Nanobody mutations against the kinase RsbW

The target is the serine/threonine-protein kinase RsbW from Rhodococcus sp. OK302.

Target sequence: MLYRSTIEIPTHPAPFTTTALRELIAKLTRDCGVDADTTADLMLAINEAAIFLLSHAARDNVLKCQCALQTGVLRVMLATRMGSQIPPDPYSFELYLVRQLVDRMDLELHSESSASSPTAILVLEKVISRNAL

Starting nanobody (VHH), numbered sequentially along the chain: QVQLVESGGGLVQAGGSLRLSCAASGIHFFFYIMAWYRQDPGKQRALVARITSDGITDYDDSVKGRFTISRDNAKNTVHLQMNSLKPEDTAVYYCNAYSEILDRDYWGQGTQVTVSS

Folding the sequences together gives this model.
């Protein structure tokens, strides 16, 4: 089954809420019959990834989230403009945890112009095991 | 660093065929809409064909039935099979990758296609 969805999470005001993202993932995993352990791991991984990016995000921006589930592989792209030129630490504990819960995690920095802070992009991939229910 | 590298251009007789290829690196290819654009001398780039990550295609009317776009998500490549070429197909062809979430394009350096009478 092909599924594709996009949501945005405001970077301010704090505290951040990832409820919409978690609800999206819960719906995807439910509709695809994903087992409970994989669902819990995905929920935790995606929540930590979103909070990591939100903690580095520019004020008055959004965290953009794109999720796609195709042929047993869930792919999630999370992107936001950073609040500073200083790159996020790719070896932070939050990202260490995410790496343990998914099959692939990549953090990239993309500059649009020399005058603006870069866009941080975090991509997660997980092979999904189907549960017979 | 994002790189899109085109190949397969060249000189061909009218009625002939060429297969353009584009290899992408530095992007998460699955999240990108891939496309081929052409630029005629003195004109702006124009869309020729595009393909989504799940294989949905769109073509300019002038190439429908003659050109076929395809992609290989495992190899991070996109191709344009160009059949029944006409002299008016002569142009520089560019590979394009577009991210909807980033609202951002990346471009290759282009490959020349020349169709002689």
């Amino acid at each position: 089954m092909l599924y594709r969805s996009t949501i945005e999470i405001p970077t301010h005001p704090a505290p951040f809420t990832t409820t919409a993202l978690r609800e999206l993932i819960a719906k995807l995993t439910r509709d695809c019959g994903v087992d409970a352990d994989t669902t819990a791991d995905l929920m935790l991984a995606i929540n930590e990834a979103a909070i990591f990016l939100l903690s580095h995000a520019a004020r008055d921006n959004v965290l953009k989230c794109q999720c796609a589930l195709q042929t047993g592989v869930l792919r999630v792209m999370l992107a936001t403009r950073m609040g500073s030129q200083i790159p996020p630490d790719p070896y932070s504990f939050e990202l260490y945890l995410v790496r343990q819960l998914v099959d692939r995690m990549d953090l990239e920095l993309h500059s649009e112009s020399s005058a603006s802070s870069p866009t941080a992009i975090l991509v997660l991939e997980k092979v999904i095991s189907r549960n017979a229910l | 660093q994002v790189q899109l590298v085109e190949s397969g251009g060249g000189l061909v007789q009218a009625g002939g065929s060429l297969r353009l290829s584009c290899a992408a690196s530095g992007i998460h290819f699955f999240f990108y809409i891939m496309a081929w654009y052409r630029q005629d001398p003195g004109k702006q780039r124009a869309l020729v064909a595009r393909i989504t990550s799940d294989g949905i295609t769109d073509y300019d009317d002038s190439v429908k039935g003659r050109f076929t776009i395809s992609r290989d998500n495992a190899k991070n490549t996109v191709h344009l099979q160009m059949n029944s070429l006409k002299p008016e197909d002569t142009a520089v062809y560019y590979c394009n990758a577009y991210s909807e979430i980033l609202d951002r394009d990346y471009w290759g350096q282009g490959t020349q296609v020349t169709v002689s009478s």

Every structure and every change in binding described here is predicted by computer, not measured.

What happens with F30Y, when the binder's Phe30 in CDR1 rests against the target's Ala68, Gln70 and Arg75? Predicted binding is about the same, so the starting design remains the running best. Tyr30 keeps Gln70 and Arg75 but leaves Ala68. Elsewhere, binder Asn73 gains a hydrogen bond to Gln70, while binder Arg104 stops packing against target Glu112. These shifts may offset one another.

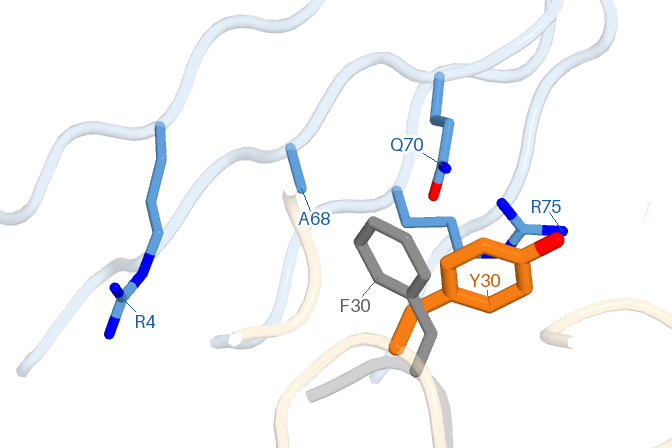
F30Y, with the old side chain in gray, the new one in orange, and target Arg4, Ala68, Gln70 and Arg75 in blue. Only one of the repeated predictions is pictured each time, with dashes for its possible hydrogen bonds; only those that persist from model to model count as bonds in the text.

How does D54S fare, given that the binder's Asp54 in CDR2 lies against target Leu2? There is no predicted gain or loss, and the mutation is dropped. The smaller serine only grazes target Leu2 and Gln70, while binder His28 rearranges its hydrogen bonding to target Glu108 and reaches Glu125. The negative charge at position 54 appears dispensable.

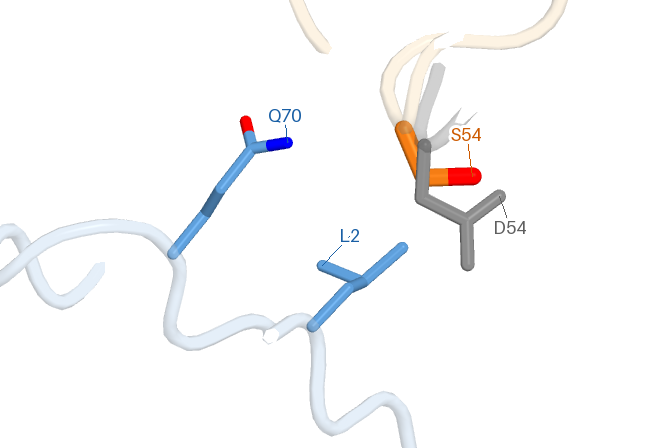
D54S beside target Leu2 and Gln70.

The binder's Tyr106 in CDR3 makes a hydrogen bond to target His110, so what does Y106E do? The variant is predicted to bind about as tightly as the running best and is set aside. Glu106 has no lasting contact with the target. New contacts elsewhere may compensate: binder His28 meets target Met77, and binder Glu100 hydrogen-bonds to target Gln66.

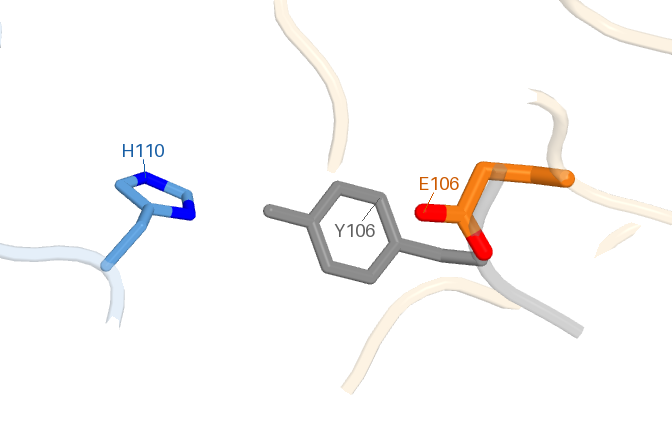
Y106E with target His110.

What follows from S53Q, which lengthens the binder's Ser53, a CDR2 residue hydrogen-bonded to target Arg4? Predicted binding holds level, and serine stays. Gln53 leans against Arg4 without the hydrogen bond, which suggests that the bond is either replaceable or worth little.

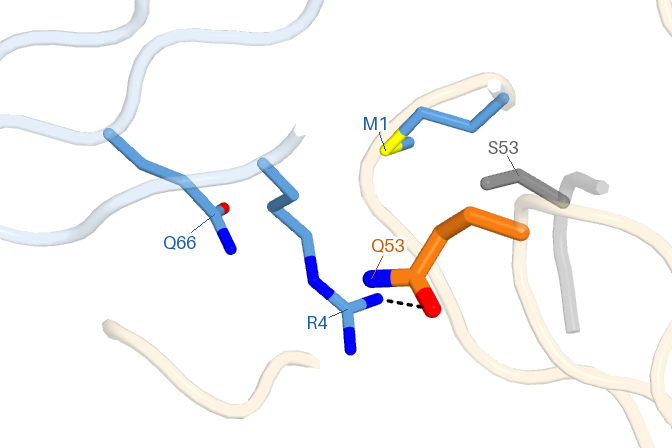
S53Q with target Met1, Arg4 and Gln66.

The binder's Ile101 in CDR3 sits against target Lys64, Cys65, Gln66 and Met77, with a backbone hydrogen bond to Lys64. What is the effect of I101K? It brings a large predicted loss and is rejected. The variant cannot be placed reliably on the target, so its contacts are unknown. Lysine probably suffers from putting a charge where a branched hydrocarbon fitted, close to the like charge of Lys64.

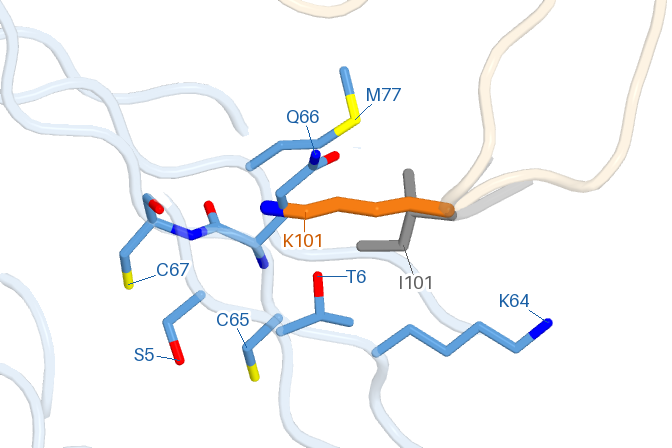
I101K laid onto the earlier design's pose, with target residues including Lys64, Cys65, Gln66 and Met77.

Does G26S matter, where the binder's Gly26 in CDR1 only skims target Glu108 and His110? Predicted binding is essentially unchanged, and glycine is retained. Ser26 just brushes Glu108. Its neighbor Ile27 gains contacts with target Asp106 and Glu108, while binder His28 and Phe31 lose target Val123 and Val76, respectively. The loop seems to trade contacts evenly.

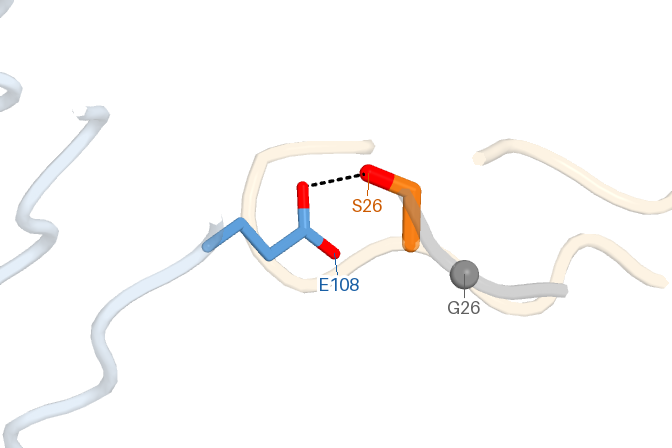
G26S near target Glu108.

What about S53A, which removes the hydroxyl from binder Ser53, the hydrogen-bond partner of target Arg4? This variant is predicted to bind about as well, and the running best stands. Ala53 makes only glancing contact with target Leu2, Arg4 and Gln70, supporting the idea that the hydrogen bond contributes little.

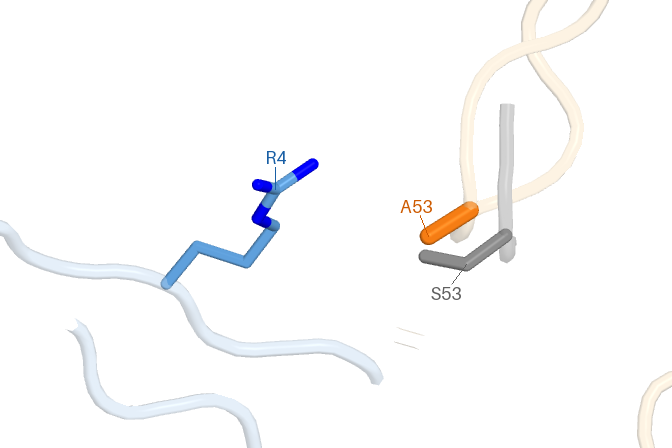
S53A beside target Arg4.

The binder's Glu100 in CDR3 has only faint contact with target Arg4. How does the charge reversal E100R turn out? The predicted effect is neutral, and the mutation is not kept. Arg100 finds no stable partner, although binder His28 shifts its hydrogen bonding to include target Glu125 and binder Phe31 leaves target Val76. The sign of the charge here seems unimportant.

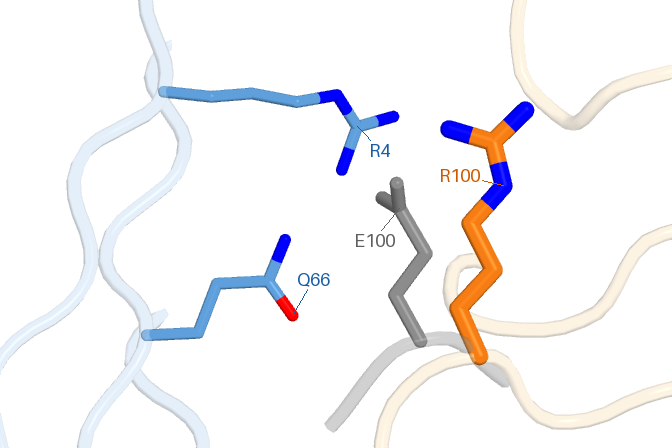
E100R with target Arg4 and Gln66.

What does S53D do, placing an acid where binder Ser53 hydrogen-bonds to target Arg4? Predicted binding hardly moves, so the starting design is still the running best. Asp53 lies against Arg4 and forms a salt bridge with it. The cost of stripping water from both charges may cancel their attraction.

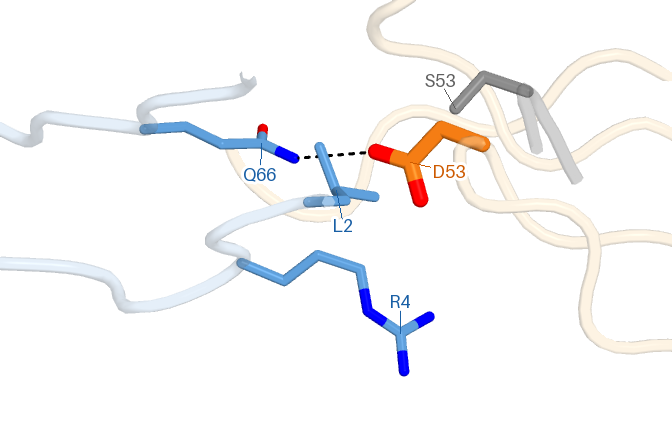
S53D with target Leu2, Arg4 and Gln66.

How does E100W fare, putting a large aromatic ring in place of the binder's Glu100, which scarcely reaches target Arg4? The variant is predicted to bind more tightly and becomes the running best. Trp100 spreads across target Thr6, Glu8, Lys64 and Gln66 and makes a backbone hydrogen bond to Lys64. Binder Leu102 also gains target His110, while Phe31 loses target Val76. The broad ring probably covers strand surface that neither glutamate nor arginine could use.

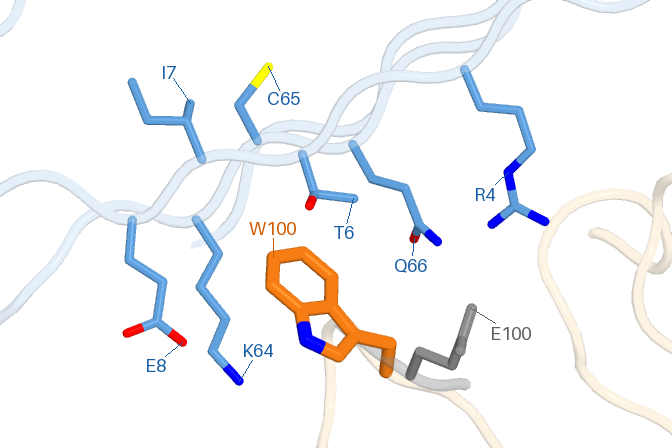
E100W with target residues including Thr6, Glu8, Lys64 and Gln66.

With Trp100 in place, the binder's Phe30 touches target Leu2, Ala68 and Gln70. What comes of F30M? The result is a predicted gain, and the mutation is carried forward. Met30 holds Ala68 and Gln70, while both it and binder Asp54 are out of close contact with Leu2. No added contact explains the gain, though a nonaromatic side chain may fit this patch more comfortably.

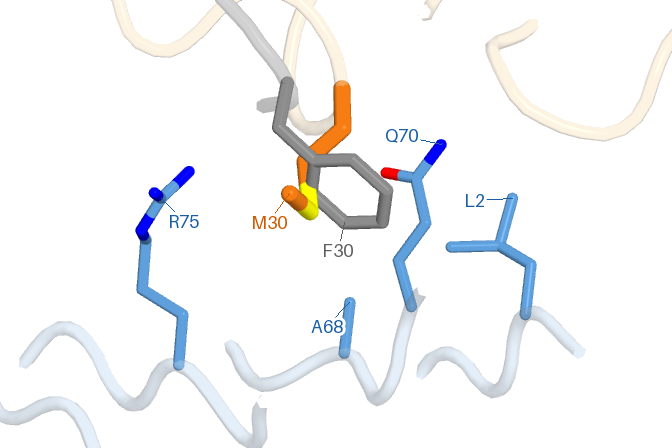
F30M with target Leu2, Ala68, Gln70 and Arg75.

The binder's Leu102 in CDR3 nestles against target His110, Thr119 and Ile121. What does L102M change? This variant is predicted to bind far more weakly, so leucine stays. Met102 still meets His110 and Ile121 but loses Thr119. A flexible, unbranched chain may fill the site less well, although the modest change in contacts does not account for so large a drop.

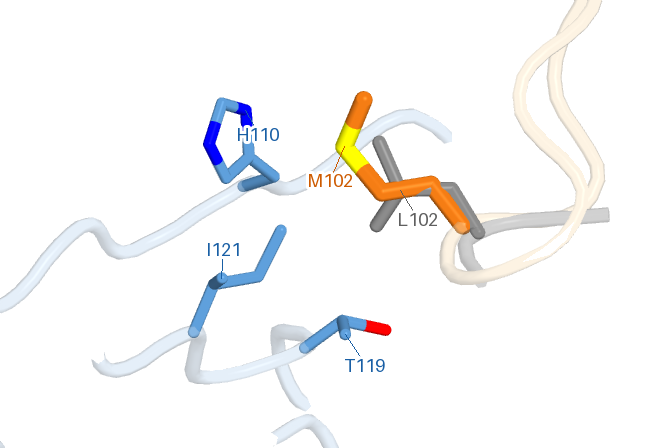
L102M with target His110, Thr119 and Ile121.

What happens when R104Y replaces the binder's Arg104, a CDR3 residue salt-bridged to target Glu112? The prediction shows no real difference in binding, and arginine is retained. Tyr104 rests against target His110 and Glu112, while binder His28 and Ile101 pick up target Arg75 and Leu78, respectively. The added packing may make up for the salt bridge.

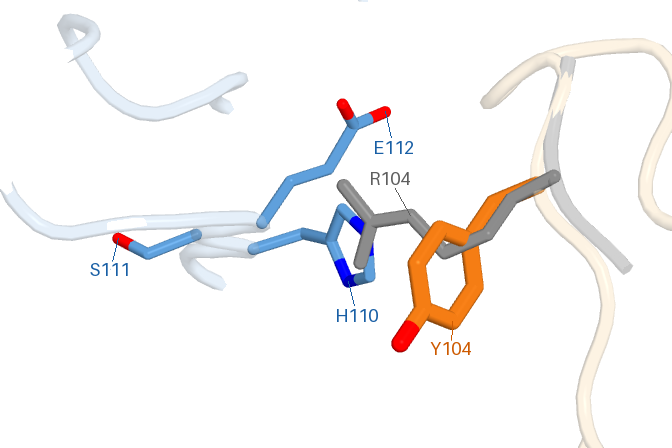
R104Y with target His110, Ser111 and Glu112.

How does L102I fare, moving the branch point of the binder leucine that contacts target His110, Thr119 and Ile121? It gives a predicted loss and is discarded. Like methionine, Ile102 keeps His110 and Ile121 but misses Thr119. Since both replacements are hydrophobic, the site probably depends on leucine's particular shape.

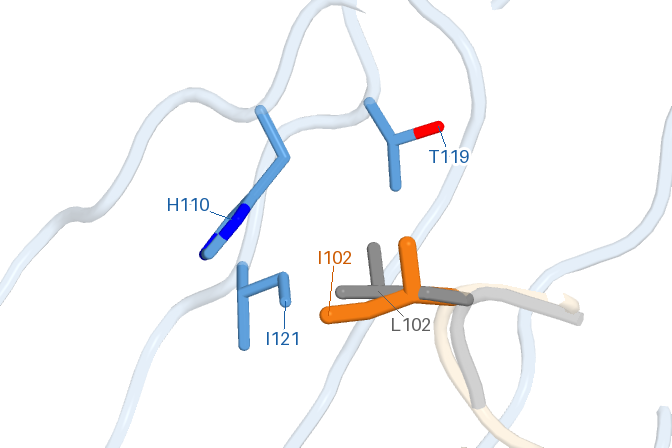
L102I with target His110, Thr119 and Ile121.

The binder's Met30 lies against target Ala68 and Gln70, so what is the effect of M30I? The variant is predicted to bind more tightly and takes over as the running best. Ile30 touches the same residues, so the contacts alone offer no explanation. A stiffer, branched side chain may give up less freedom on settling against the strand.

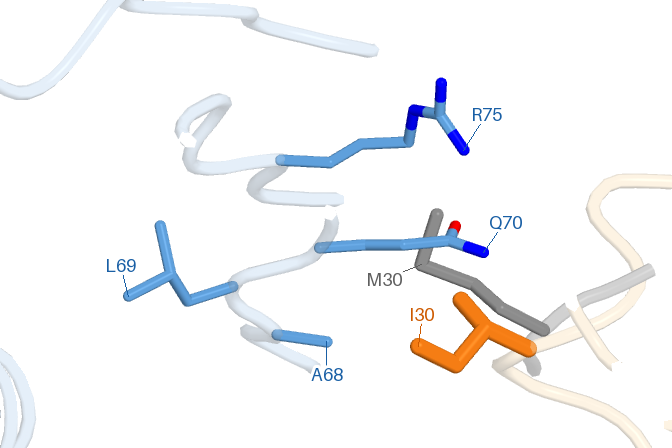
M30I with target Ala68, Leu69, Gln70 and Arg75.

The best design overall carries F30I and E100W. It is predicted to bind far more tightly than the starting nanobody, with moderate confidence in the modelled interface.

Final sequence: QVQLVESGGGLVQAGGSLRLSCAASGIHFIFYIMAWYRQDPGKQRALVARITSDGITDYDDSVKGRFTISRDNAKNTVHLQMNSLKPEDTAVYYCNAYSWILDRDYWGQGTQVTVSS

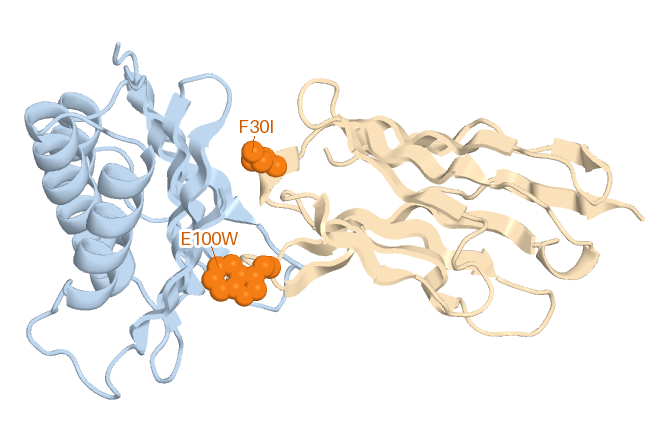
The whole final complex, with the target in pale blue, the binder in pale orange, and the side chains changed by F30I and E100W as orange spheres.

The predictions favor a binder that covers the target's strands with well-fitted, largely nonpolar side chains. In CDR3, that means a broad aromatic Trp100 over target Lys64 and Gln66, a hydrophobic Ile101 reaching target Met77 and Ala79, and Leu102 against target His110, Thr119 and Ile121. In CDR1, they favor an aliphatic residue at position 30 against target Ala68 and Gln70, with isoleucine the best of those tried. Binder His28 hydrogen-bonds to target Glu108, and binder Phe31 covers the patch around target Gln66, Arg75 and Met77, but neither was varied.

The predictions argue against lysine at binder position 101 and against even conservative replacements for Leu102. The substitutions tried at binder positions 26, 53, 54, 104 and 106 leave predicted binding about level, suggesting that an individual hydrogen bond or salt bridge there matters less than side-chain shape at positions 30 and 100 to 102.